# Substitutions in a minibinder against tryptophan–tRNA ligase

The target is tryptophan–tRNA ligase from Euteleostomi, possibly a single domain: MSKSDPQRLATVNIADSPDEIVLKFRKAVTDFTSEVTYDPAARPGVSNLVSIHAAVTGLSIKEVLHQATGLDTAHYKMVVAESVIQKFAPIRNEIKKLQEDKSHLIKVLEDGAEKAKELAAPIYREIRRLVGFQ

The starting 67-residue minibinder: QPLFSEEEAEEIRANRDENLEKFRRNGASPERVRRLRAYIEAIEAYAFGEEGGSLEAIREARERFFQ

Predicted complex (target, then binder):
């Protein structure tokens, strides 16, 4: 029984487009219709979304739950995806610019990609847990 | 490629209508209900690939709702 195969295919990449990030959050294990709450024991799926939202915004859990006002989990998934996209947009845009400039030195591209991975690693660990590959 | 199937989109819309009605019944003003609907519709426009959908539109609608 291998736990590693699905994780390789579903890992959020720093260079993922906004659409790709949204698709990966869509596949996260949550219900569609419930209110957004934080109860890791009873509601681990939506509670992981709340934790990721707090991590990428720097908000407390209480502040995050306030920002979920009026949203069900389906819509909240998209808000969390937006927050992740916003957090990584400067890094993603720098990587994309380097990749599109084919005349740039390989060293510059590799350095930019490596810095982006270092900045993103803690948050990607939480995202991977949410998409159910652990 | 669409982020959600048509069946998923229909379910999401039906659930949001029910939740908006609950929000109204719980004492939200007509203006707050209108702003929450606009916020939810901005999220859906992006998620369903509709014309005018964007992350910026979601952010702007959120700001108005939480004003």
């Amino acid at each position: 029984m291998s736990k590693s195969d699905p994780q390789r295919l579903a890992t959020v990449n720093i260079a993922d487009s906004p659409d790709e990030i949204v698709l990966k959050f869509r596949k996260a294990v949550t219900d569609f219709t419930s209110e957004v709450t934080y109860d890791p024991a009873a509601r681990p799926g939506v509670s992981n979304l709340v934790s990721i939202h707090a991590a990428v915004t720097g908000l407390s859990i209480k502040e995050v739950l306030h920002q979920a006002t009026g949203l069900d989990t389906a819509h909240y998934k998209m808000v969390v995806a937006e927050s992740v996209i916003q957090k990584f947009a400067p890094i993603r845009n720098e990587i994309k610019k380097l990749q599109e400039d084919k005349s740039h030195l390989i060293k510059v591209l590799e350095d930019g990609a490596e810095k982006a991975k270092e900045l993103a690693a803690p948050i990607y660990r939480e995202i991977r847990r949410l998409v159910g590959f652990q | 490629q669409p982020l959600f199937s048509e069946e998923e989109a229909e379910e999401i819309r039906a659930n949001r209508d029910e939740n908006l009605e609950k929000f109204r019944r719980n004492g939200a003003s007509p203006e707050r209900v209108r702003r929450l609907r606009a916020y939810i519709e901005a999220i859906e426009a992006y998620a369903f690939g509709e014309e005018g959908g964007s992350l910026e539109a979601i952010r702007e609608a959120r700001e108005r709702f939480f004003q």

The site includes a helix bearing target Val22 and Arg26, a loop around Thr69–Asp72, and a helical face presenting His75, Met78 and Glu82. All structures and binding effects here are computed estimates that experiments would have to confirm. Each design modifies the template, meaning the best design so far, and only improvements carry forward.

## 1. F66H

The thing to know about F66H is that it greatly strengthens the predicted interaction. Binder Phe66, in helix 3, lies against target His66, Gln67 and Thr69. Histidine keeps only Gln67 but hydrogen-bonds to its backbone, suggesting that a polar ring suits this polar patch. Binder Asn19 also gains a hydrogen bond to target Asp72. F66H joins the template.

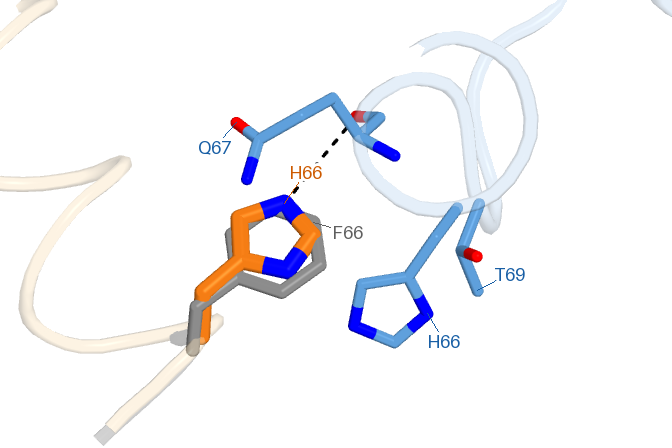
F66H beside target His66, Gln67 and Thr69, with the old side chain gray, the new one orange and target residues blue. Throughout, dashed lines are the polar contacts of just the one model drawn; some don't hold up in repeat predictions, and the text doesn't count them.

## 2. L55V

L55V makes a poorer predicted binder than the template. Binder Leu55, in helix 3, touches target Glu82 and Ile85; valine trades hydrophobic Ile85 for polar Gln86. Offering that polar patch no hydrogen bond may be the cost.

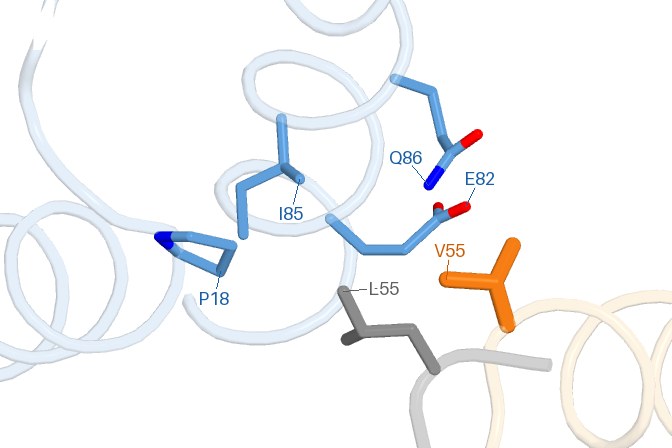
L55V with target Glu82, Ile85 and Gln86.

## 3. F65L

Grafting F65L onto the template sharply loosens its modelled grip. Binder Phe65, in helix 3, rests on target Thr69, and the variant cannot be placed reliably. Leucine may lack the reach and flat surface to cover this loop.

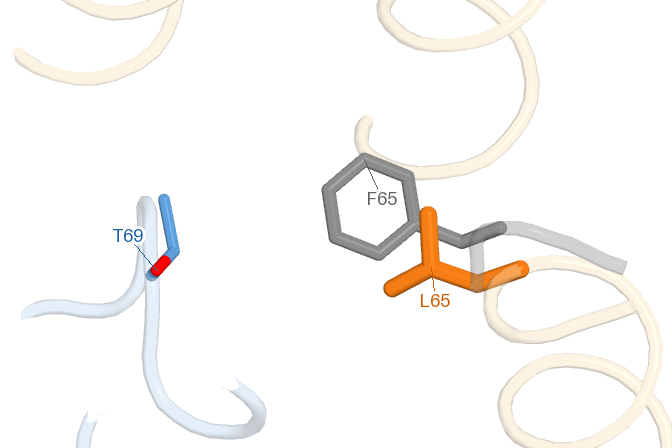
F65L with target Thr69.

## 4. Y39L

Were the binder to take on Y39L, the expected result would be a large loss of binding. Binder Tyr39, in helix 2, meets target Leu71; with leucine, no dependable complex emerges. Hydrophobicity alone apparently cannot replace the larger ring.

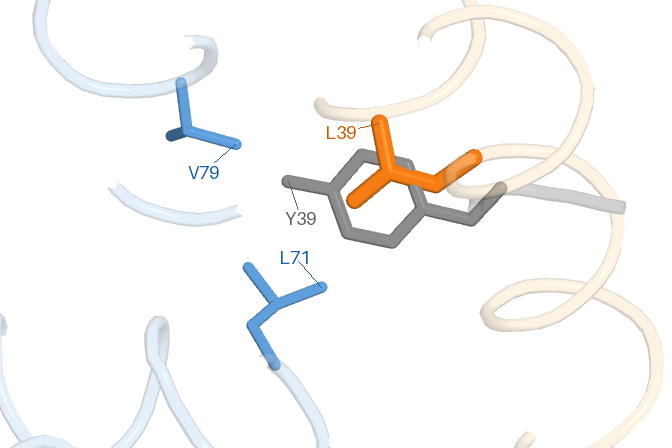
Y39L with target Leu71 and Val79.

## 5. I43M

I43M leaves the predicted interaction essentially alone, so it is not kept. Both side chains reach from helix 2 to target Leu71, His75, Met78 and Val79, suggesting that this largely hydrophobic pocket accepts either shape. Binder Asn19 switches its hydrogen bond from target Asp72 to the Gly70 backbone.

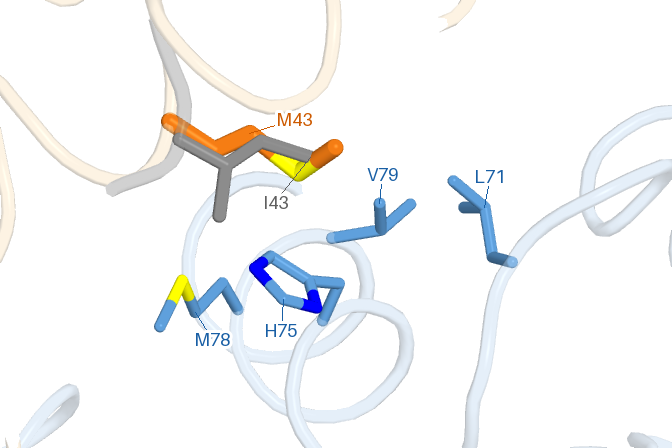
I43M with target Leu71, His75, Met78 and Val79.

## 6. L3V

With L3V, predicted binding is on par with the template. Binder Leu3, in the N-terminal loop, touches target Asp19 and Val22. Valine touches Val22 and Arg26, with a backbone hydrogen bond to the latter, apparently an even trade.

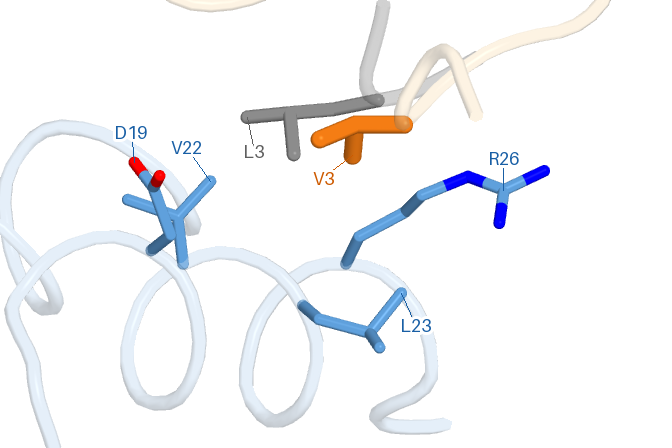
L3V with target Asp19, Val22 and Arg26.

## 7. I58V and R62F

Grafting on I58V and R62F greatly weakens the computed grip. In binder helix 3, Ile58 leans on target Glu82 and Arg62 forms a salt bridge with it. The variant has no reliable placement. Phenylalanine cannot pair with the charge and valine is shorter, so either could be responsible.

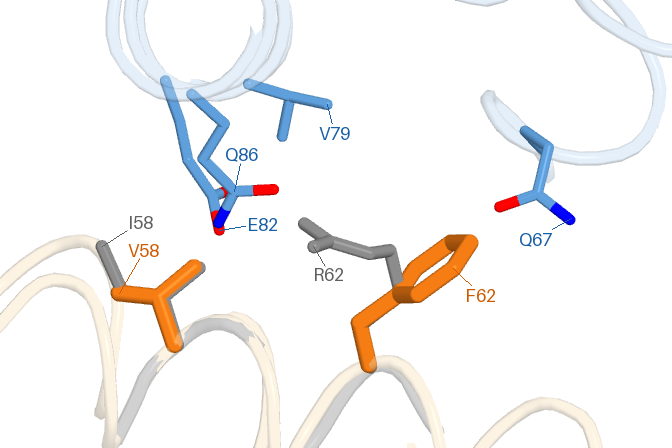
I58V and R62F laid onto the template's pose, with target Gln67, Val79, Glu82 and Gln86.

## 8. R59H

Taking on R59H would bring a predicted loss of binding. Binder Arg59, in helix 3, only grazes target Glu82 and Gln86, and histidine grazes just Glu82. These contacts explain little, though positive charge near the glutamate may help.

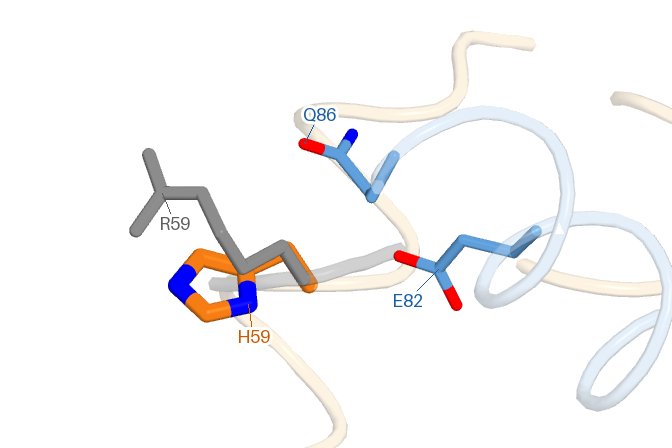
R59H with target Glu82 and Gln86.

## 9. N19S and R32Q

The thing to know about N19S with R32Q is that the pair greatly weakens the modelled interaction. In binder helix 1, Asn19's hydrogen bond to target Asp72 gives way to glancing contacts with Gly70 and Asp72. In helix 2, Gln32 loses arginine's faint contact with target Thr69. The binder also shifts, and neither substitution can be singled out.

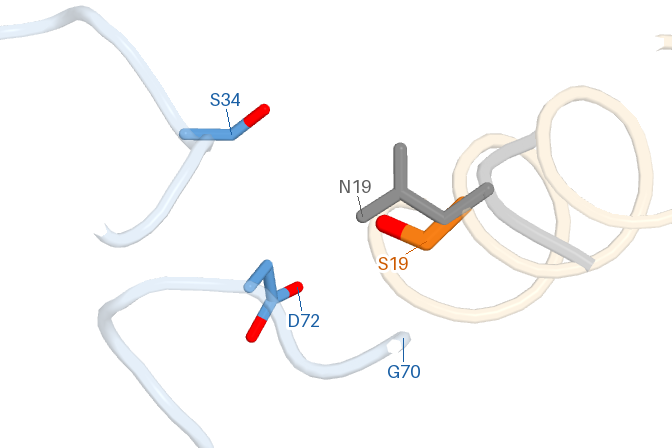
N19S with target Ser34, Gly70 and Asp72.

## 10. N19K and I43V

N19K and I43V give a far poorer predicted binder. In the template, Asn19 hydrogen-bonds to target Asp72, and binder Ile43 fills the pocket by target Met78. The variant's placement is uncertain. Valine may underfill the pocket, or lysine may fit poorly against the target loop.

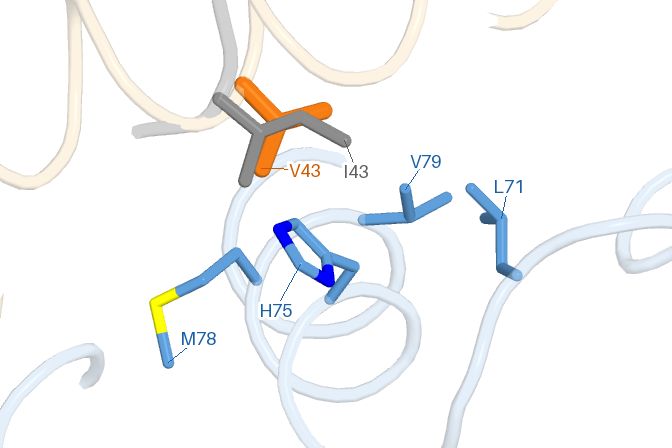
I43V with target Leu71, His75, Met78 and Val79.

## 11. F4Q and K22S

Grafting on F4Q and K22S leaves the expected grip about unchanged. Glutamine loses the contacts that binder loop residue Phe4 makes with target Arg26 and Met78, while binder position 22 makes no lasting contact either way. Binder Ala47 and Phe48 now engage Arg26, which may compensate.

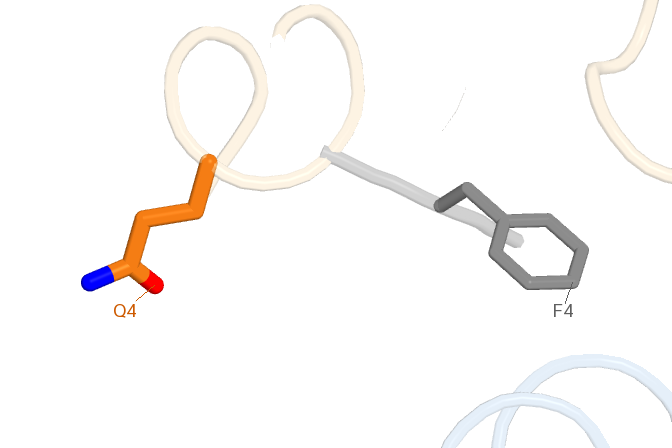
F4Q, with the old binder laid onto the new pose and no target residue close enough to draw.

## 12. E8Q and R62Y

Were the binder to adopt E8Q and R62Y, predicted binding would fall steeply. Binder Glu8, in helix 1, pairs with target Arg26, and binder Arg62 with target Glu82. No trustworthy complex emerges with the neutral replacements. Losing the salt bridges is a plausible cause, though their shares are unknown.

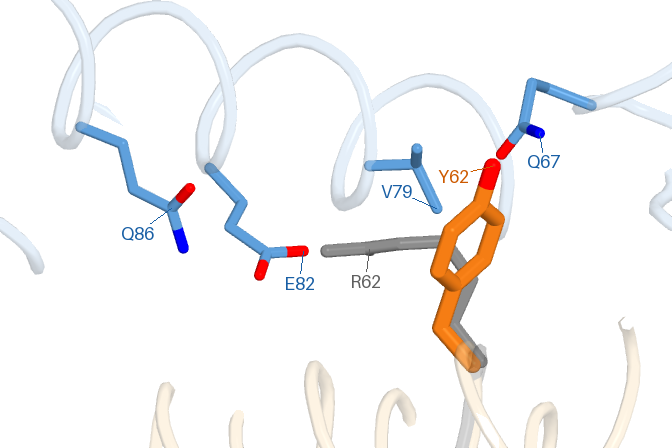
R62Y laid onto the template's pose, with target Gln67, Val79, Glu82 and Gln86.

## 13. I12M

I12M strengthens the computed interaction. Binder Ile12, in helix 1, only brushes target Ala74 and His75, whereas methionine settles against both, probably because its longer, flexible chain spans the gap. Binder Ile40 gains contact with target Leu71, and binder Asn19 moves its hydrogen bond to the target's Gly70 backbone. I12M joins the template.

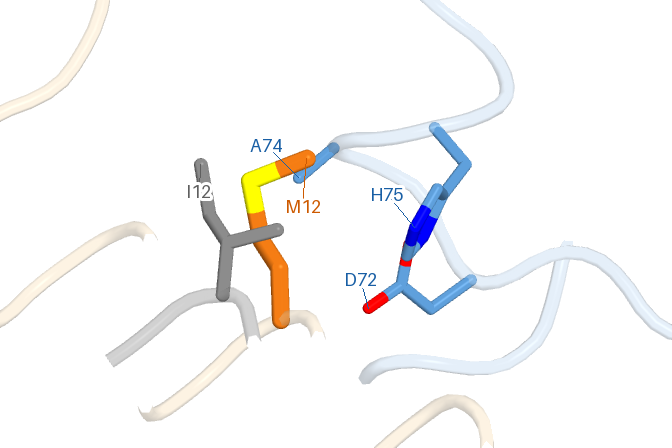
I12M with target Asp72, Ala74 and His75.

## 14. F4Y and L55K

With F4Y and L55K, the predicted binder is much poorer than the template. Binder Tyr4 keeps target Arg26 but loses Met78; binder Lys55 keeps target Glu82 but loses Ile85. Binder Arg62's salt bridge also disappears. Lysine may compete for Glu82, but its effect is not isolated.

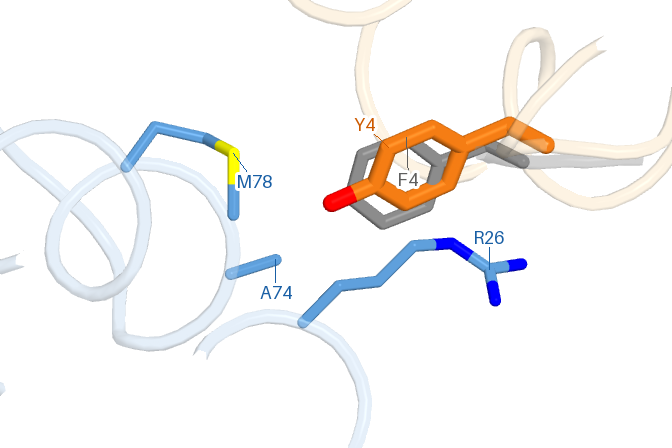
F4Y with target Arg26, Ala74 and Met78.

## 15. N19S and I40M

Grafting on N19S and I40M improves the modelled grip. Binder Ser19 hydrogen-bonds to target Asp72, replacing asparagine's bond to the Gly70 backbone. Binder Met40, in helix 2, touches target Leu71 and His75 as isoleucine does, and binder Phe23 gains target Gly70. Neither substitution earns sole credit, and design 9 suggests that serine's fit depends on context. Both join the template.

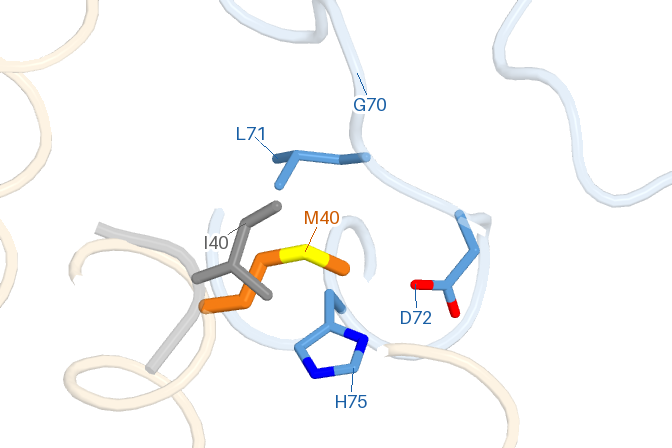
I40M with target Gly70, Leu71, Asp72 and His75.

## 16. L3I

Taking on L3I would bring no real change in predicted binding. Binder Ile3 retains leucine's contacts with target Asp19 and Val22 and its backbone hydrogen bond to Arg26, adding Leu23. This spot seems tolerant of different aliphatic shapes.

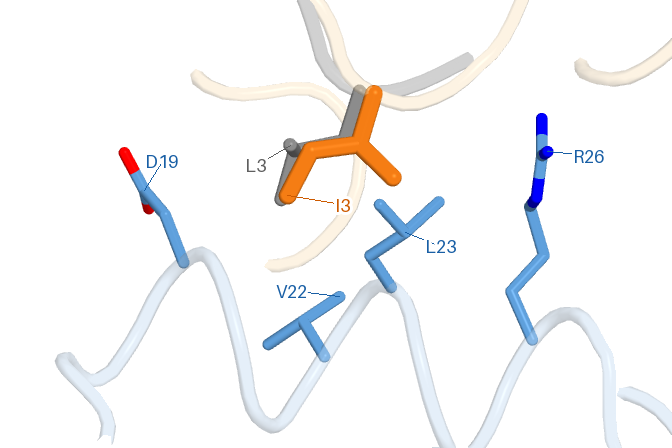
L3I with target Asp19, Val22, Leu23 and Arg26.

## 17. F4I and L36K

Together, F4I and L36K greatly weaken the predicted interaction. Binder Ile4 loses target Met78 and only skims Arg26. Binder Lys36, in helix 2, keeps leucine's contact with target Gly70 and hydrogen-bonds to its backbone, but binder Phe23 and Phe65 lose their contacts with that loop. The lost packing may outweigh the new bond.

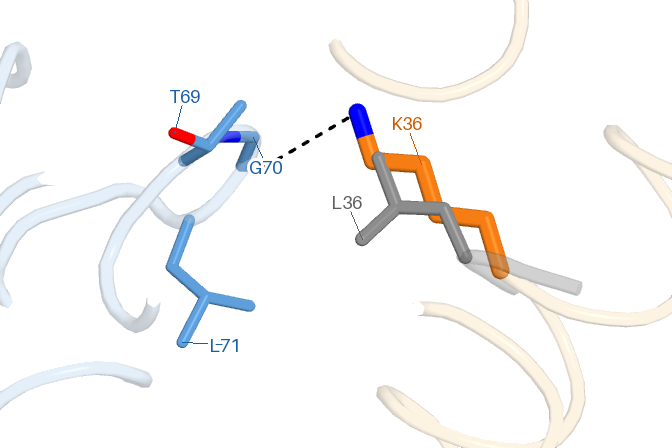
L36K with target Thr69, Gly70 and Leu71.

## 18. L55S

L55S is expected to bind on par with the template, and is not kept. Binder Leu55 by now touches only target Glu82, while serine hydrogen-bonds to Glu82 and Gln86. Binder Arg62 loses its salt bridge and binder His66 its hydrogen bond, so gains and losses may cancel.

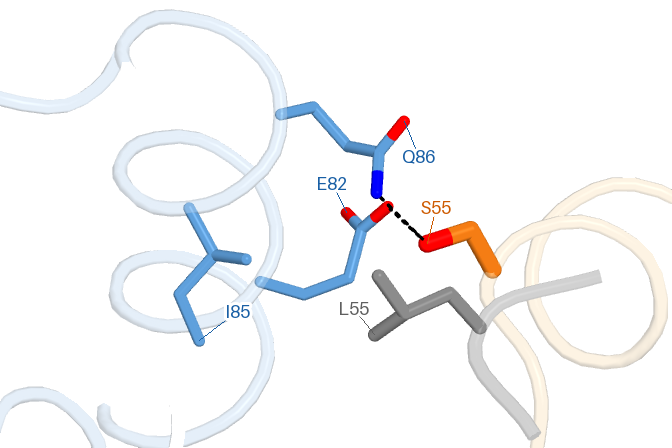
L55S with target Glu82, Ile85 and Gln86.

## What this target wants

The best design carries I12M, N19S, I40M and F66H, and is predicted to bind far better than the start, with a confidently modelled interface: QPLFSEEEAEEMRANRDESLEKFRRNGASPERVRRLRAYMEAIEAYAFGEEGGSLEAIREARERFHQ

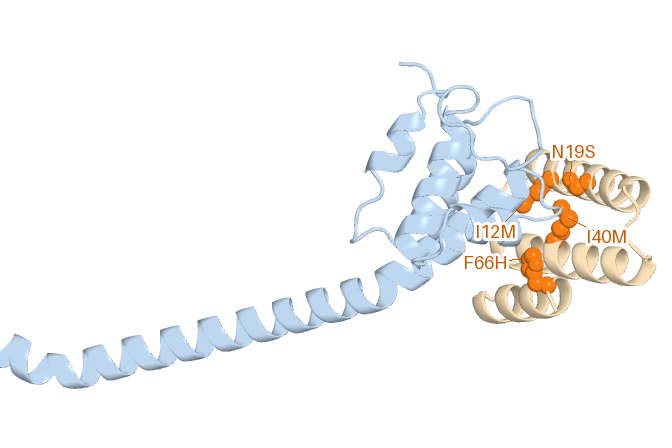
The final complex, with the target pale blue, the binder pale orange and side chains that differ from the start as orange spheres.

The predictions favor a hydrophobic center, with binder Met12, Met40 and isoleucine or methionine at 43 surrounding target His75. Along the target loop, they favor aromatic rings at binder positions 39 and 65, flanked by polar partners: binder His66 for the target's Gln67 backbone and, alongside Met40, binder Ser19 for target Asp72. They also favor complementary charges, with binder Glu8 facing target Arg26, and binder Arg59 and Arg62 near target Glu82.

Binder position 3 accepts several aliphatic residues, and 55 accepts leucine or serine. The predictions argue against leucine at 39 or 65, valine at 55 and histidine at 59. They also discourage replacing the salt-bridging residues, although that evidence comes only from paired substitutions.